An exposed, greasy protein surface poses a particular chemical problem: a binder must cover its nonpolar side chains while accommodating the charged groups between them. The target here, a glycoside hydrolase family 3 C-terminal domain-containing protein from flowering plants (Mesangiospermae), offered such a site, a leucine-rich helical stretch beside loops bearing aromatic residues. All structures and effects on binding below were computed by a predictive model rather than measured.

Target sequence: MLSRLLFQLHRDLGREAVRKSMVLLKNGNDPQKPFLPLNRNCQKILVAGSHADNLGYQCGGWTITWYGLSGRITVGTTILEAINKAVGDEVEVIYEENPSAEFLSGQNFSYAVVAIGEAPYAEFTGDNLELNIPFNGTNIACSIADKIPTLTIIISGRPLVIEPRLLEKTESLIAAWLPGSEGDGVADVLFGDYEFEGRLPVTWFKDVGQLPLNHGQEPYDPLFPFGFGLTCGK

Starting minibinder, 84 residues: SSEDFLEYINRTMDEALRIFKIAIREMARENPNSGMDPDEVIRQGEELLERLKREVREAFEAGDNARAAQLALQFIDIMAAIIS

A model of the two together, with the target as the first chain:
């Protein structure tokens, strides 16, 4: 009974936190033709990537410990589930983690949402600074973006390498950090029910050789600077 | 606004602690031979909350809304785990 009240407090705060922390890094190539918010008035959309339907990947490894317990939650809504709820039953949502080129050519998708990112607990592996997107995520996103207007969502506790080809090919790019249990908060922003408010709390580097790269440093040549964040109106 | 979100985080943690205190007192009353000291458990919860509020403020001032919220979410999860 009382634990259910705590669960509801978690769900409510978690959903609001996603709305407040998602950062829009790119939204279309033409400022007068933004790609986001996504259109619900379509027949078929693709959801893809290793992080689209995996609640464990939405949650990081960072925890607080008290009385030998950790604060990690394991119940919630995936990004795929949230998108399904947001678009309703009249839109066909197809999930393929890594669709083949043949699959993509045989379908008529209005757009794709590709969720990729790093493994849980990756930020605790020490100073290994490769920081490439694992699970073939960049290749998956690029292959989809070559054929379908694509939103790419990066699920990570820190900036990862964004290859120039990915940035070029994807219509829109979002840093969603670690949405935890609250995939619904991601959908709230993707479909325009809530505006993007997030700004980068750290510098997004171009390559790992720049690290450490902090605001105020000389030279300062980031991919996206500290405080960067677009809105759908730009 | 940003300040509204910080206030929301703090109010949510306060509410979580309030619920936790009620549950701890009930658990102690229902199991008087457990050896649990509800006042001490509650005092330690209050200390944790005060430390987390400082960490939340620091994260918020650094512009890291996600980290600020994650501290509060983990506090709630710990409270829930103890009383479940």

In the starting model, binder helices 1 and 3 lay against the target's helical stretch from Leu2 to Lys20. Binder helices 2 and 3 also met the target loop carrying Trp62, Ile64 and Trp66. Each variant was made from, and compared with, the best design so far, called the working design.

## L73Y

The L73Y variant showed far poorer predicted binding. Binder Leu73, in helix 3, had rested against target His10, Leu13 and Gly14, and with tyrosine there the model found no reliable placement for the binder. A helical glycine leaves a shallow hollow, which probably suited leucine better than a long, rigid ring.

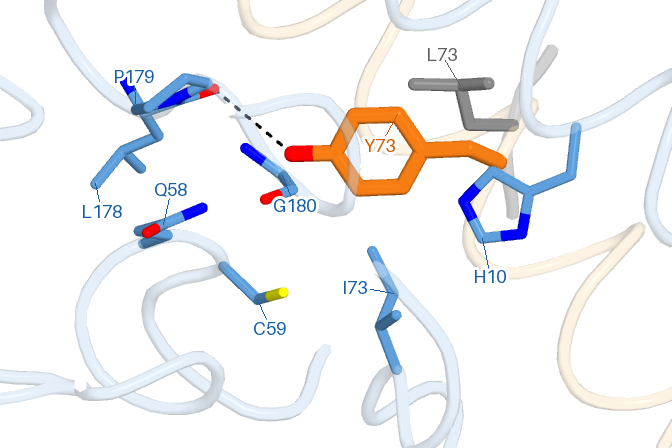
L73Y near target His10, Gln58 and Leu178, with the old side chain gray, the new one orange and target residues blue. In every panel, a dashed line is a polar contact in that particular model; the discussion ignores those that don't recur across predictions.

## Y8R and A80V

With Y8R and A80V in place, modelled binding was weaker than for the working design. In binder helix 1, Tyr8 had contacted target Leu13 and Glu16, while arginine kept the first contact and formed a salt bridge to the glutamate. In helix 3, Val80 touched target Phe7 as well as alanine's partner, Leu6. Elsewhere, binder Gln44 lost its hydrogen bond to target Tyr67, and binder Leu73 left target Leu13. The decline could not be assigned to either mutation alone.

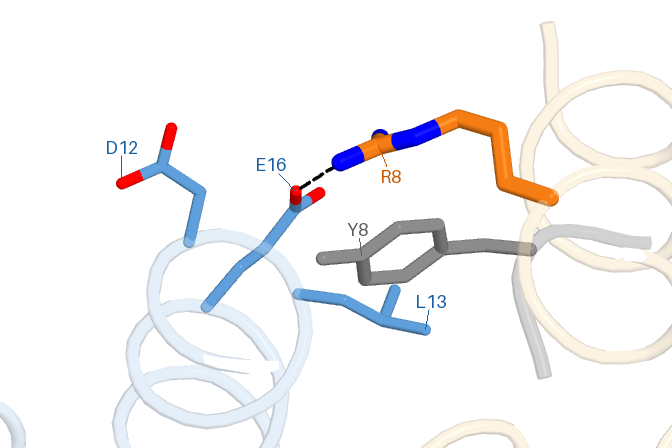
Y8R beside target Asp12, Leu13 and Glu16.

## L48E

Predicted binding improved under L48E, and the mutation was carried forward. Leu48, in binder helix 2, had leaned on target Trp66, whereas glutamate only grazed target Ile64. Binder Val41 gained contact with target Tyr67 and binder Gln74 hydrogen-bonded to target Thr63, although helix 3 gave up some packing against target Trp62 and Leu9. The benefit may have come from resettling against the target loop, since glutamate itself touched so little.

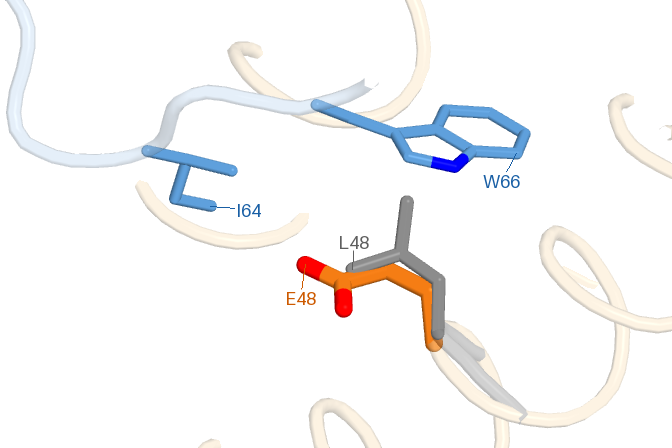
L48E with target Ile64 and Trp66.

## Y8K

The computed expectation was that Y8K greatly weakened binding. Like arginine, lysine retained tyrosine's contact with target Leu13 and paired with Glu16. Farther away, binder Leu52 and Leu71 lost their hold on target Ile64. Exposed salt bridges often earn little because both charges are already well hydrated, and this one apparently could not replace what tyrosine supplied.

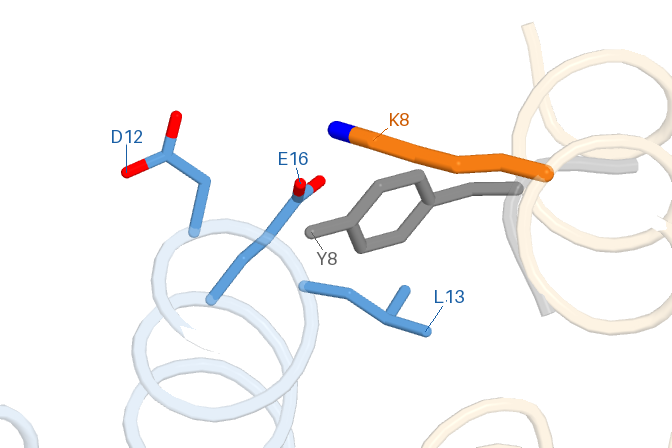
Y8K alongside target Asp12, Leu13 and Glu16.

## I9M

The binder was modified through I9M, and its predicted affinity rose. Both isoleucine and methionine at this helix 1 position merely brushed target Leu13, and the binder actually shed some contacts with target Trp66 and Tyr67. The contacts therefore did not explain the gain. I9M joined L48E in the working design.

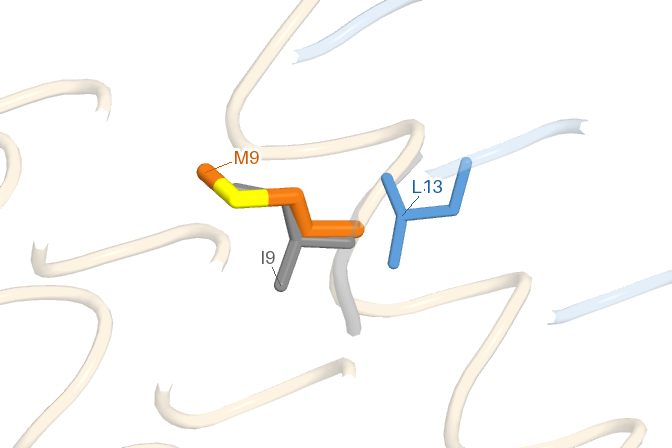
I9M next to target Leu13.

## E15D

The E15D variant showed poorer computed binding. Glu15, in binder helix 1, had lain against target Leu9, which aspartate scarcely reached. Binder Thr12 also lost that leucine, although binder Asp77 regained a hydrogen bond to target His10 seen in the starting model. Charged side chains can pack through their methylene groups, so removing one plausibly left the leucine less covered.

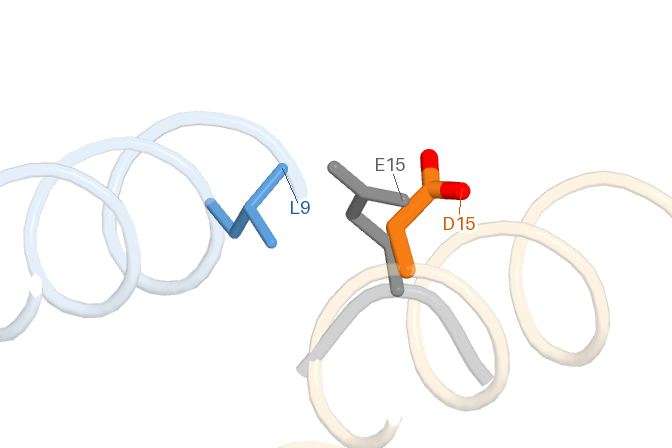
E15D beside target Leu9.

## Y8F

With Y8F in place, predicted binding was much weaker than for the working design. The binder shifted, and the ring now met target Glu16, Ala17 and Lys20 instead of Leu13 and Glu16. Farther along helix 1, binder Ile22 and Ala23 parted from target Leu2. Only a hydroxyl had been removed, suggesting that it helped position the helix, though no hydrogen bond from it to the target had been identified.

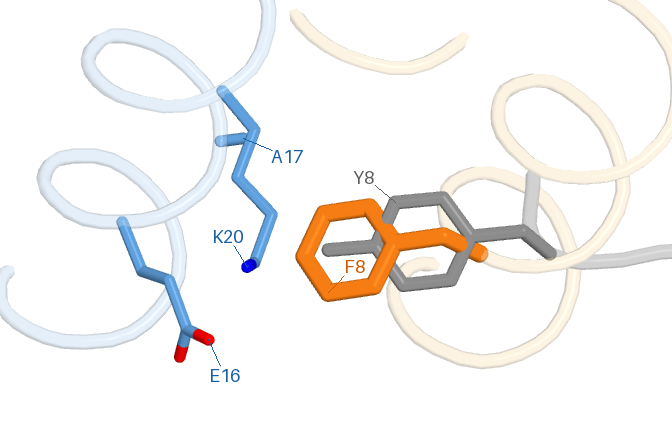
Y8F with target Glu16, Ala17 and Lys20, the old binder superimposed on the new pose.

## A23D

Modelled binding was severely impaired under A23D. Ala23, in binder helix 1, had sat against target Leu2, and the variant yielded no dependable complex. A likely reason was the cost of stripping water from a carboxylate next to a leucine, which offers no polar partner in return.

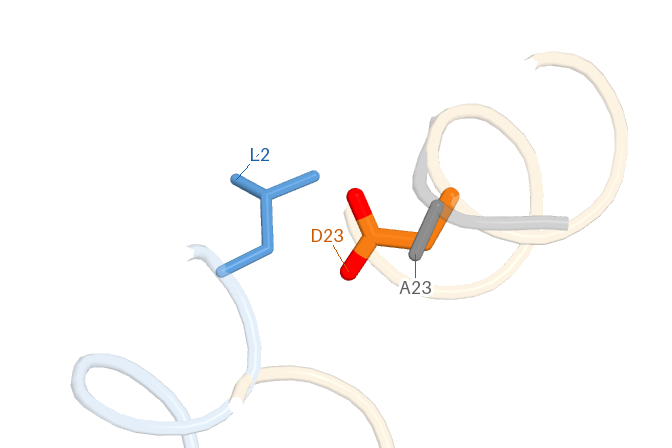
A23D near target Leu2, with the variant overlaid on the earlier design's pose.

## A66F and A80N

The prediction was that A66F and A80N together sharply weakened binding. In binder helix 3, Ala66 had touched target Trp177 and Ala80 target Leu6. Afterwards the binder could not be placed with confidence. Phenylalanine may have been too bulky, or asparagine too polar for its surroundings, but the paired change left these possibilities unresolved.

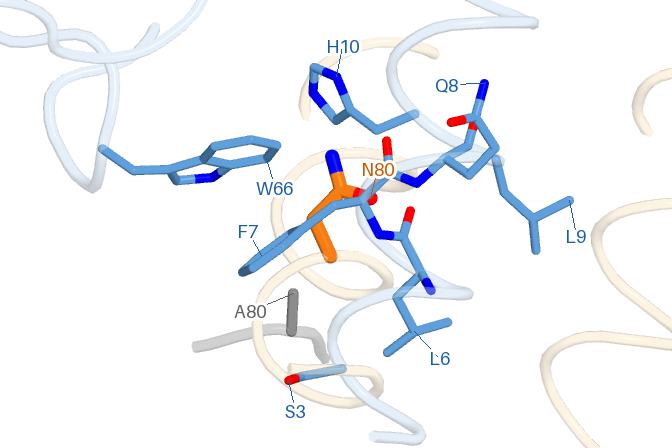
A80N among target Leu6, Phe7 and His10, with the variant overlaid on the earlier design's pose.

## L71H

When the binder was altered through L71H, its computed affinity rose, and the mutation was kept. Neither the outgoing leucine nor histidine held a persistent target contact at this helix 3 position. Along the same helix, binder Ile76 recovered its packing on target Leu9, and binder Asp77 its hydrogen bond to target His10. An indirect effect seemed likely, although that hydrogen bond had also appeared with E15D and so did not guarantee a gain.

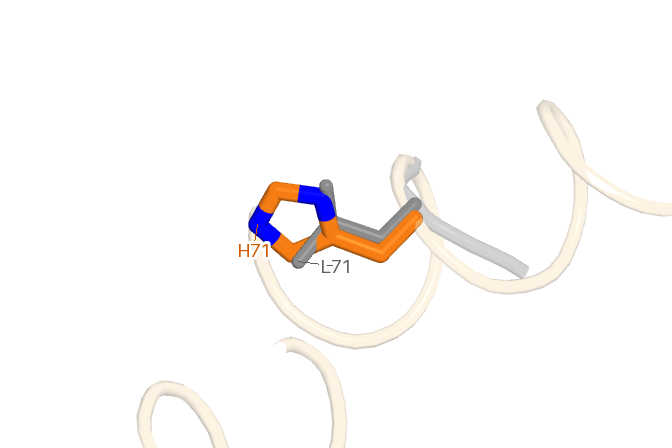
L71H, with no target residue near enough to be drawn.

## I83R

The I83R variant showed much poorer predicted binding. Ile83, at the end of binder helix 3, had nestled among target Leu2, Ser3 and Leu6. No credible bound arrangement emerged with arginine, whose long, charged side chain presumably fitted badly into this largely nonpolar patch.

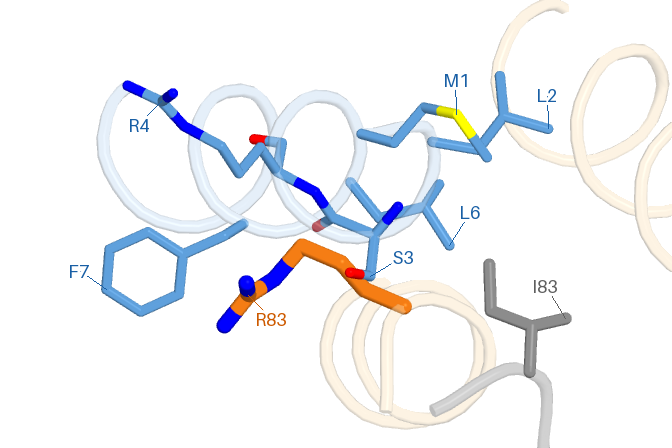
I83R near target Leu2, Ser3 and Leu6, with the variant superimposed on the earlier design's pose.

## I19W

With I19W in place, binding was expected to be far weaker than for the working design. Ile19, in binder helix 1, had fitted against target Leu2, Leu5 and Leu6, whereas tryptophan left the binder's placement uncertain. Both residues are hydrophobic, so size and shape were the likelier problem.

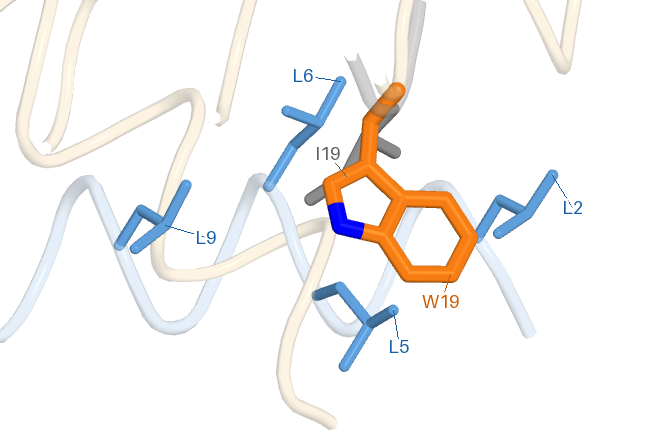
I19W among target Leu2, Leu5, Leu6 and Leu9, with the variant laid onto the earlier design's pose.

## L73F

Predicted binding was heavily impaired under L73F. Leucine's fit from helix 3 against target His10, Leu13 and Gly14 again gave way to an unreliable complex. Because phenylalanine lacks tyrosine's hydroxyl, the two variants together pointed to the aromatic ring as the difficulty.

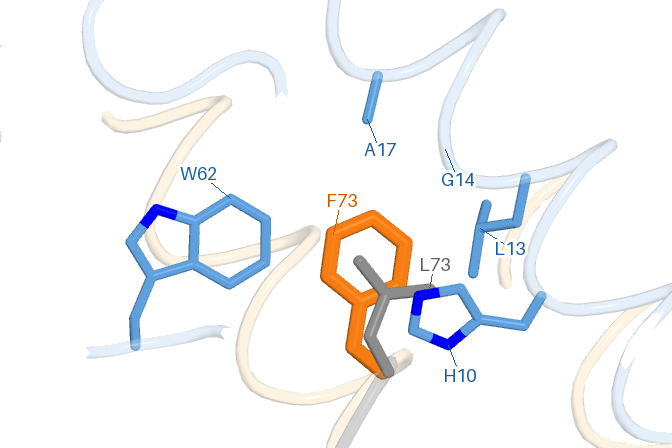
L73F with target His10, Leu13, Gly14, Ala17 and Trp62.

## E55L and N65V

The model's estimate was that E55L and N65V strengthened binding, and both entered the working design. Position 55, in binder helix 2, made no lasting target contact before or after. At the start of helix 3, Asn65 had hydrogen-bonded to the backbone of target Lys20 and touched Ser21, while valine packed against both. Binder Phe5 also gained target Leu13. Nonpolar packing may have outweighed the lost hydrogen bond, or Leu55 may have steadied the binder's fold, but neither mutation was tested alone.

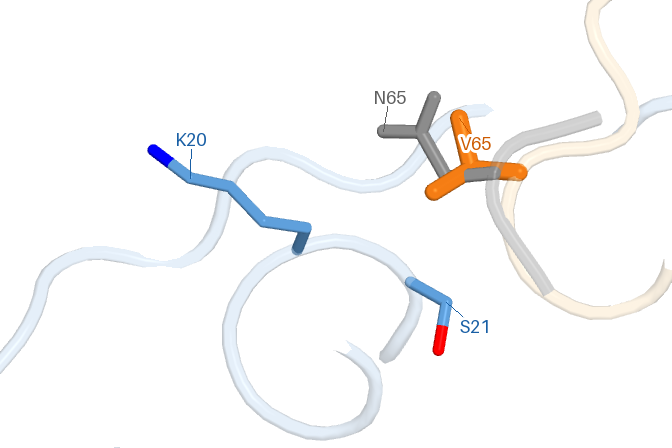
N65V beside target Lys20 and Ser21.

## N33G

The binder was changed through N33G, and its predicted affinity held roughly steady. Neither residue at this binder loop position engaged the target consistently, which probably explained the indifference. The working design kept Asn33.

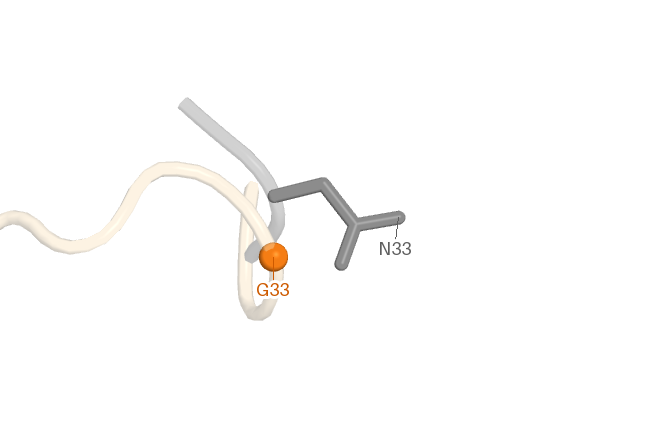
N33G, with no target residue close enough to appear.

## The resulting design

The best design combined I9M, L48E, E55L, N65V and L71H, and its predicted binding was far better than that of the start.

Final sequence: SSEDFLEYMNRTMDEALRIFKIAIREMARENPNSGMDPDEVIRQGEEELERLKRLVREAFEAGDVARAAQHALQFIDIMAAIIS

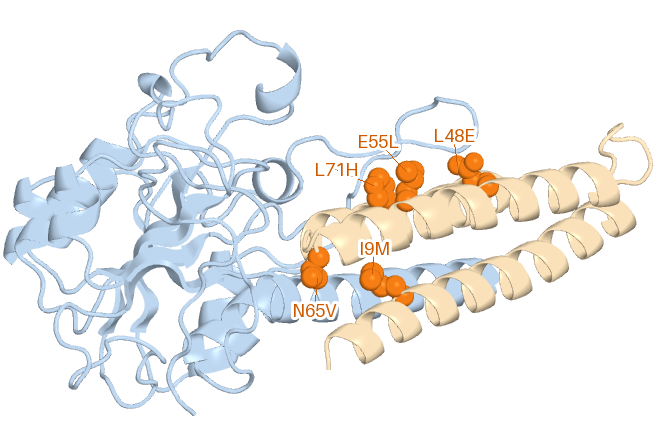
The whole final complex, with the target pale blue, the binder pale orange and side chains that differ from the start as orange spheres.

The predictions favored closely fitted, nonpolar coverage of the target's helical stretch. Binder Ile19, Ile22, Ala23, Ala80 and Ile83 covered the patch around target Leu2 and Leu6, while binder Leu73 and Ile76 met target His10 and its neighbors. Along helix 1, the preferred residues were tyrosine specifically at position 8 and glutamate, with its longer reach, at 15, with Phe5 adding aromatic packing. Binder Asp77 supplied a hydrogen bond to target His10, and binder Ile78, Met79 and Ile82 covered target Trp66. Compact side chains at binder positions 65 and 66 met target Lys20 and Trp177, respectively.

The predictions argued against aromatic bulk at binder positions 19 and 73, against aspartate at 23 or arginine at 83, and against trading Tyr8 for a salt bridge. They favored keeping the tightly packed center intact and making changes around its margins.